The target is a bacterial DUF6985 domain-containing protein.

Target sequence: MLHDIFGEITFDIGWKRETDISLFGKNYTVKLKIQAYFEEDGITQEQEKSYLAYREDEAGKLHAAEALLRSYSDAPTTRFCPKTLLFGRDGSCALLFDDVEEPEEGIAVCLLPEEKVVSQDEYL

Starting nanobody, numbered sequentially along the chain: QVQLQESGGGLVQAGGSLRLSCAVSGIGNKIYSVYWYRQAPGKQRELVAIILKNGEPIYADSAKGRFTISRDNTKNTVYLQMDNLKPEDTAVYYCNAKRGKVEYWGQGTQVTVSS

Folding the sequences together gives this model.
Amino acid sequence: MLHDIFGEITFDIGWKRETDISLFGKNYTVKLKIQAYFEEDGITQEQEKSYLAYREDEAGKLHAAEALLRSYSDAPTTRFCPKTLLFGRDGSCALLFDDVEEPEEGIAVCLLPEEKVVSQDEYL
Amino acid sequence: QVQLQESGGGLVQAGGSLRLSCAVSGIGNKIYSVYWYRQAPGKQRELVAIILKNGEPIYADSAKGRFTISRDNTKNTVYLQMDNLKPEDTAVYYCNAKRGKVEYWGQGTQVTVSS
Repeated sequence: MLHDIFGEITFDIGWKRETDISLFGKNYTVKLKIQAYFEEDGITQEQEKSYLAYREDEAGKLHAAEALLRSYSDAPTTRFCPKTLLFGRDGSCALLFDDVEEPEEGIAVCLLPEEKVVSQDEYL
Repeated sequence: QVQLQESGGGLVQAGGSLRLSCAVSGIGNKIYSVYWYRQAPGKQRELVAIILKNGEPIYADSAKGRFTISRDNTKNTVYLQMDNLKPEDTAVYYCNAKRGKVEYWGQGTQVTVSS
């Protein structure tokens, strides 16, 4: 479907499209995911607001993610690979990474409402 | 190795009940979110019910009021109690267990509701 704020998105256990981000001077194509269990649940106002807030200061949010990853690892670019920019139904926002040292868990770098690193097991 | 085994499917008359089980083995002390899907012939797979790691149940509109999902952590088994079954509920039912980045699928169990 074509959404006024998110653009062209498709539903498969959440609304999805691709987006590009820059981390540590490298460009990545990641999944933009708007969390929903059922298509009839739609997209919440909180999800729209958090996406707009992310977009308004995308460079600042991504720089915060870089700082968090550096505090977590001496070699963040070889350890972590970004996969998903996730918008939760409550307006939370996190960037999900594969982690070569913890391949079954991965990590989530939370950006909204607060900045922190947690495992994806804890976050999801 | 993690494995999921569905059971409890079968043939039932409309208005009847079935209880599906999804037994999860090979997981140690980990707790997974468990999703029940169904797929009727010629239709897309659809999500029916979820029980999250914290025990919160979530239902599709088609399941609300008729289906109840529950978990027994001592047996690592998730149940889908299906009451007041309708012919439209006829499908293969699959369980899917998710935790962080990992997910596992069961083989499916057939539910057939006769009119």

All structures and binding outcomes below are computational predictions, not measurements.

## Trial 1

G100F and K101R, both in CDR3, are together predicted to destabilize the complex. In the parent sequence, K101 forms a salt bridge with target D98, hydrogen bonds to the P103 backbone and lies against E105, G106 and Q120. F100 takes over much of that surface, while R101 keeps the salt bridge but shifts toward target K83. Binder V102 loses target E104, so the phenylalanine may be displacing its neighbors. The parent sequence is kept.

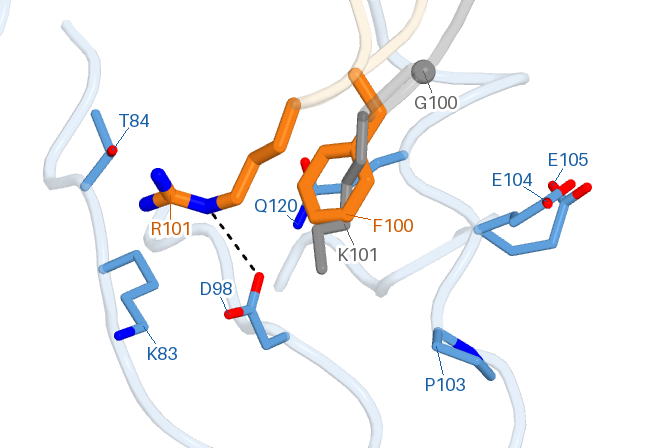
G100F and K101R near target K83, D98, E105 and Q120, with old side chains gray, new ones orange and target residues blue. These views use one predicted model apiece and draw its polar contacts as dashes; the text counts only contacts that most of the models share.

## Trial 2

Combining Y35S (CDR1) with I50T and K53S (CDR2) is predicted to diminish binding sharply. Originally, Y35 and I50 rest against target Y37, and K53 pairs with target D121. The variant has no reliable modelled pose. Losing nonpolar surface and a charge pair at once is a plausible cause, though no single change can be blamed.

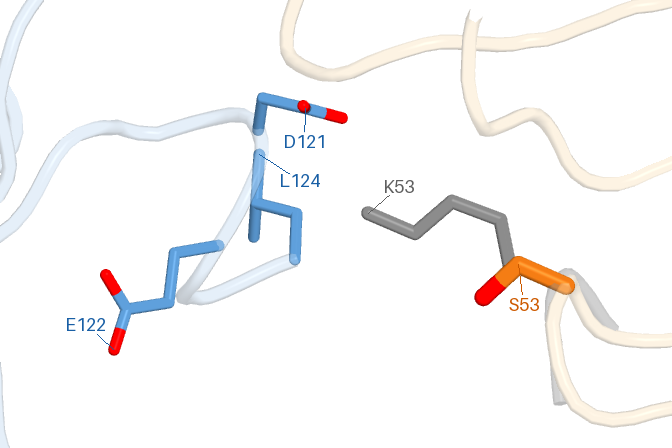
K53S, laid onto the parent's pose, near target D121, E122 and L124.

## Trial 3

With K30R (CDR1), K53R (CDR2) and V102L (CDR3), predicted binding is essentially unchanged. Position 30 trades a salt bridge to target E104 for one to E105, R53 still holds D121, and L102 sits against E104 as valine did. Each change preserves charge or nonpolar character, which probably explains the tolerance. None is carried forward.

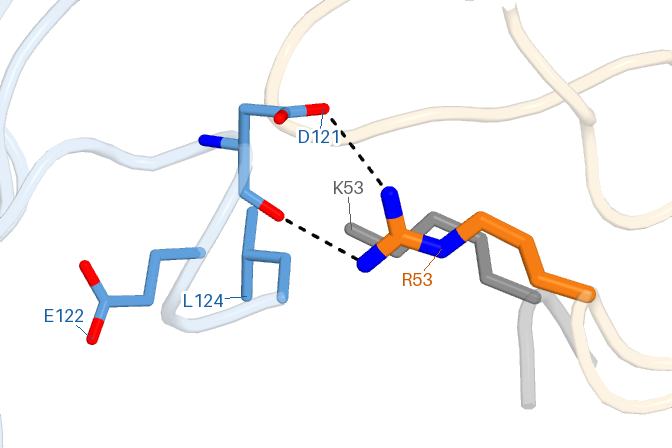
K53R beside target D121, E122 and L124.

## Trial 4

The set K53R, Y59V (CDR2) and R99N (CDR3) is predicted to diminish binding. R99 lies against target D121 and forms a salt bridge with it, whereas the shorter, neutral asparagine only grazes it. R53 retains its hold on D121, and position 59 stays at the margin of target F38. Binder Y35 and L47 also release target Y37. Since K53R was tolerated in trial 3, weaker contact at 99 is a reasonable suspect.

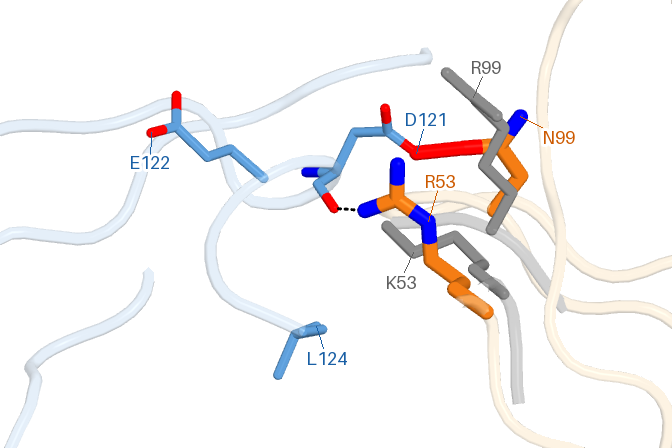
K53R and R99N near target D121, E122 and L124.

## Trial 5

Y35D paired with R99I is predicted to destabilize the complex. Aspartate replaces a ring that lay against target Y37, and isoleucine cannot offer a polar bond to target D121 as arginine did. Either could be costly, but the model places this variant too uncertainly to show its contacts.

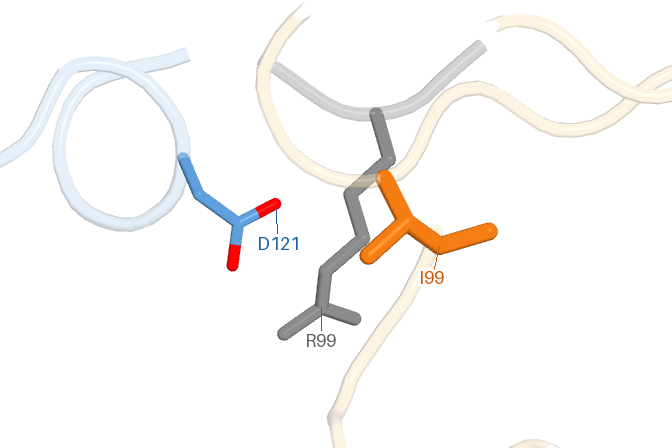
R99I near target D121.

## Trial 6

For I50Y and Y59W, both in CDR2, the prediction is a severe destabilization of the complex. No dependable pose emerges. In the parent sequence, I50 already meets target Y37, while Y59 only brushes target F38, so an oversized side chain at 50 seems the likelier problem.

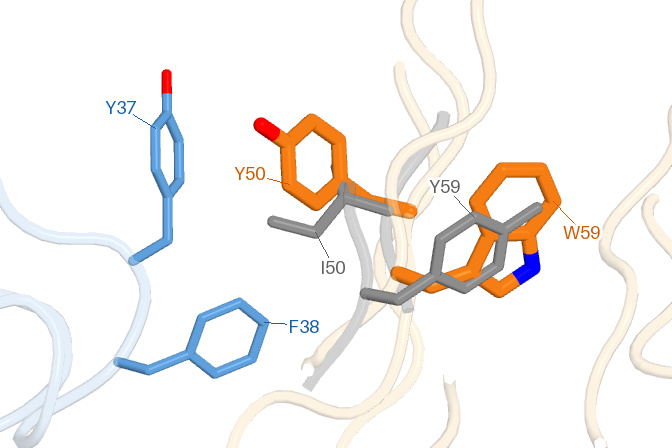
I50Y and Y59W near target Y37 and F38.

## Trial 7

The CDR3 changes K98Y and K101H are predicted to diminish binding. Position 98 remains peripheral, near target I13. H101 contacts target K83 and Q120, but replaces the salt bridge to target D98 with a hydrogen bond. Binder K30 takes over the pairing with D121 from K53, and V102 leaves E104. The new contacts apparently do not repay those lost.

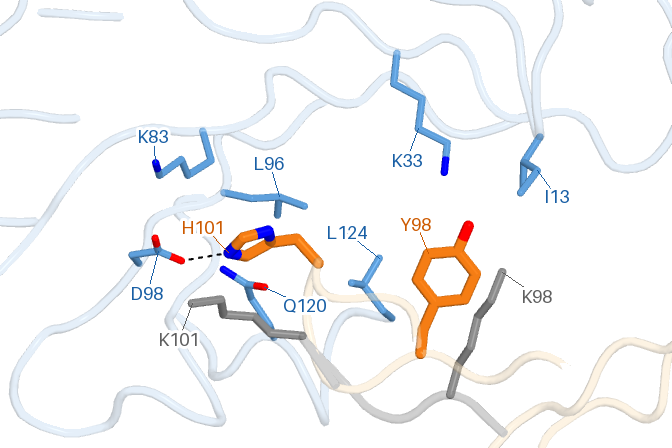
K98Y and K101H with target I13, K33, K83, D98 and Q120.

## Trial 8

Introducing I50W with K101R is predicted to destabilize the complex greatly, and the pose is unresolved. Arginine preserves the charge that faces target D98, whereas tryptophan adds considerable bulk where isoleucine met target Y37. Crowding at 50 would fit both this result and trial 6.

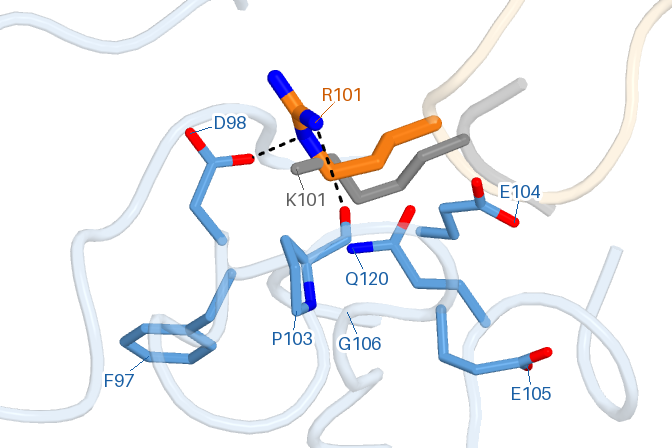
K101R near target D98, P103, E105 and Q120.

## Trial 9

Y35S, K98F and G100Y together are predicted to diminish binding markedly. The model finds no convincing arrangement. In the parent sequence, G100 lies just within reach of target Q120, D121 and L124. As in trial 1, a ring here may disturb CDR3, although the accompanying changes prevent a firm assignment.

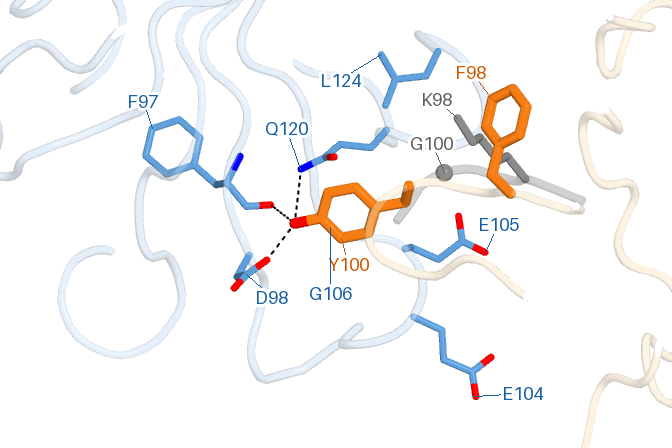
G100Y and K98F with target D98, E105, Q120 and L124.

## Trial 10

The pair Y35V and R99K is predicted to destabilize the complex. V35 makes no lasting contact, and binder L47 also slips off target Y37. Although positive, K99 only skims target E104 and D121, and binder K30 picks up a salt bridge to D121. Charge alone therefore seems insufficient to reproduce the contact made by R99.

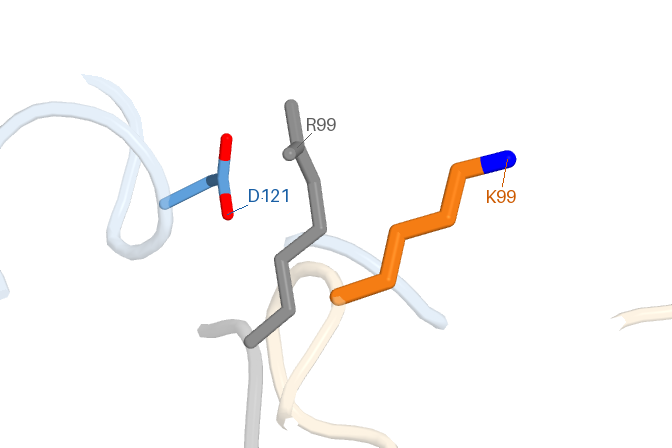
R99K near target D121.

## Trial 11

Y35F with R99H leaves the predicted stability of the complex about where it was. F35 still rests on target Y37, suggesting that the tyrosine hydroxyl is dispensable. H99 lies against target D121 and hydrogen bonds to it, and binder G100 adds a backbone bond to the same residue. Close polar contact may thus substitute for the salt bridge. The parent sequence remains the starting design.

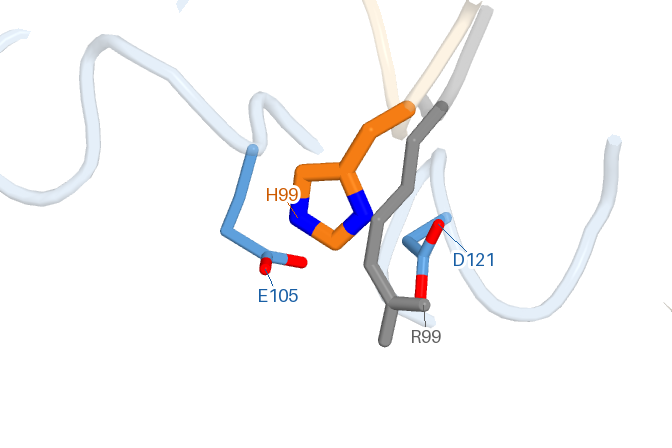
R99H with target E105 and D121.

## Trial 12

L52W (CDR2) and K101E are jointly predicted to diminish binding. W52 reaches target Y37 more fully than leucine did, but binder Y35 loses that contact. E101 gives up target D98, instead hydrogen bonding to T84 and lying against L96 and Q120. A carboxylate is probably a poor fit between the acidic D98 and the nonpolar L96.

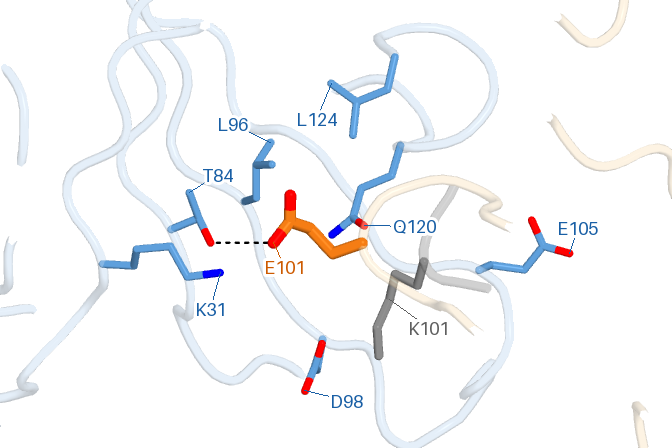
K101E among target T84, L96, D98 and Q120.

## Trial 13

Y59H and K101R have no appreciable effect on predicted binding and are not retained. H59 remains at the edge of target F38, and R101 preserves both the D98 salt bridge and the P103 backbone bond. This tolerance of arginine points toward G100F and I50W as the main liabilities in trials 1 and 8.

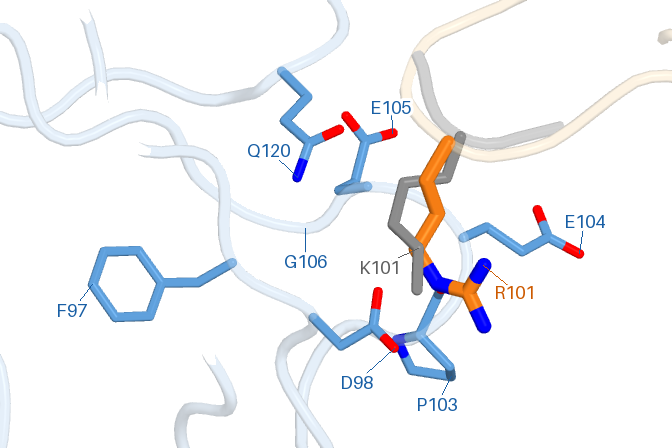
K101R with target D98, P103 and E104.

## Trial 14

P57L (CDR2) combined with K101L is predicted to stabilize the complex. Position 57 makes no persistent contact before or after. L101 abandons the salt bridge to target D98, settles against K83, L96 and Q120, and bonds to Q120 through its backbone. Binder K30 gains a salt bridge to E105, and R99 a hydrogen bond to the E104 backbone.

Histidine and glutamate reached much the same site in variants that fared worse, so leucine's nonpolar character likely suits L96 and the aliphatic stretches of K83 and Q120. An indirect contribution from P57L cannot be excluded. This variant becomes the parent sequence.

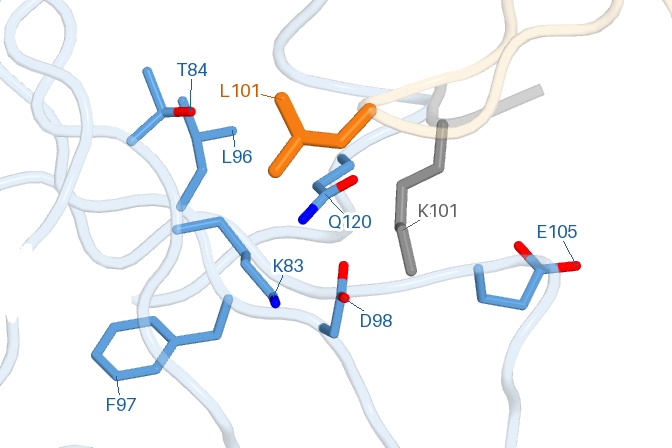
K101L with target K83, L96, D98 and Q120.

## Trial 15

In CDR2, I50Y and L52I are predicted to diminish binding substantially. Y50 still contacts target Y37, and position 52 remains marginal. However, framework L47 loses target Y37, and framework R45 loses its salt bridge to target D12. The larger ring may push this face of the nanobody away, consistent with the earlier aromatic changes at 50.

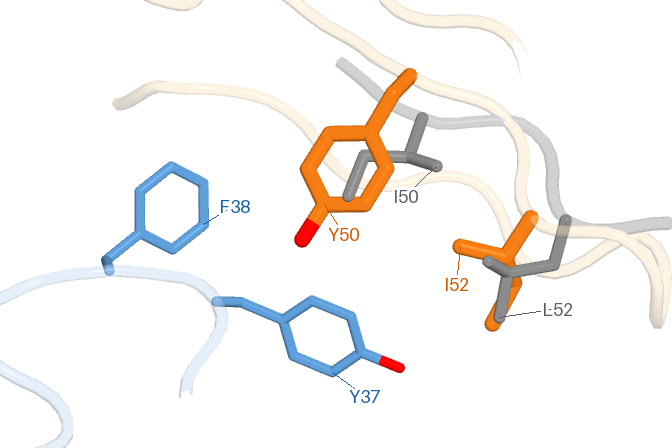
I50Y and L52I near target Y37 and F38.

## Trial 16

Y35A together with V102L is predicted to boost binding. In the current parent sequence, Y35 only grazes target I13 and Y37, so alanine gives up little. L102 keeps the contact with target E104. Framework W105 now meets I13 as L47 leaves it, I50 loses target Y37, and binder K98 approaches the like-charged target K33.

These contacts do not clearly explain the gain. They do show that a ring at 35 is not required in this background. Both changes enter the parent sequence.

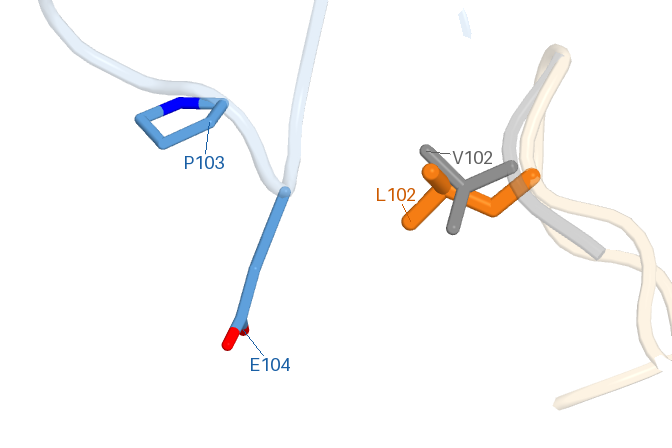
V102L beside target P103 and E104.

## Trial 17

The CDR1 changes N29L, I31R and S33D are predicted to stabilize the complex further. I31 scarcely reached target D121, whereas R31 forms a salt bridge with it. Positions 29 and 33 make no sustained contact in either form. Binder R99 moves its salt bridge from E105 to E104 and L101 gains F97, while K30 and K53 lose salt bridges. The long, positive R31 is the most direct explanation, though it is not tested alone. All three changes are kept.

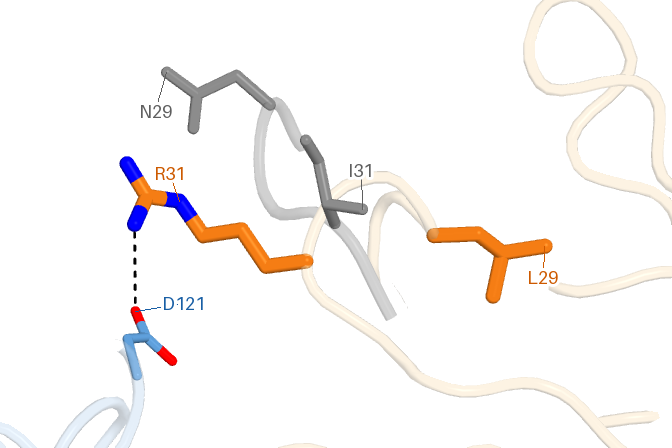
I31R and N29L, with target D121.

## Final design and the target's preferences

The best design carries N29L, I31R, S33D, Y35A, P57L, K101L and V102L. It has a confidently modelled interface and is predicted to bind far better than the starting nanobody.

Final sequence: QVQLQESGGGLVQAGGSLRLSCAVSGIGLKRYDVAWYRQAPGKQRELVAIILKNGELIYADSAKGRFTISRDNTKNTVYLQMDNLKPEDTAVYYCNAKRGLLEYWGQGTQVTVSS

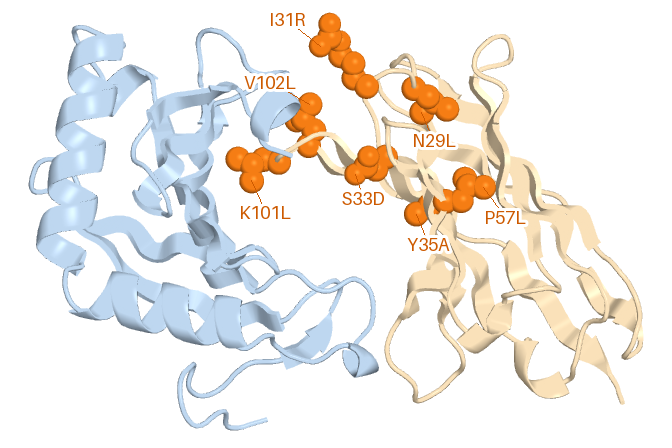
The whole final complex, with the target pale blue, the binder pale orange and side chains that differ from the start as orange spheres.

The predictions favor long, positive side chains facing the target's helical D121 and loop residue E104, supplied by binder R31 and R99, with K53 bonding to the backbone of D121 and L124. Histidine appears tolerable at 99, whereas variants with asparagine, isoleucine or lysine fare worse. At 101, they favor leucine against the target's strand residues K83, L96, F97 and D98 and its helical Q120, even at the cost of a salt bridge. Binder L102 adds contact with E104.

The target's Y37 and F38 loop is met by modest nonpolar side chains at binder 47, 52, 58 and 60. Target I13 is covered by framework Y37 and W105, while binder R45 pairs with D12 and Q44 hydrogen bonds to E39.

Although every change was tested in combination, the predictions favor keeping isoleucine at 50 and glycine at 100, avoiding aromatic bulk at both, and keeping negative charge away from 101.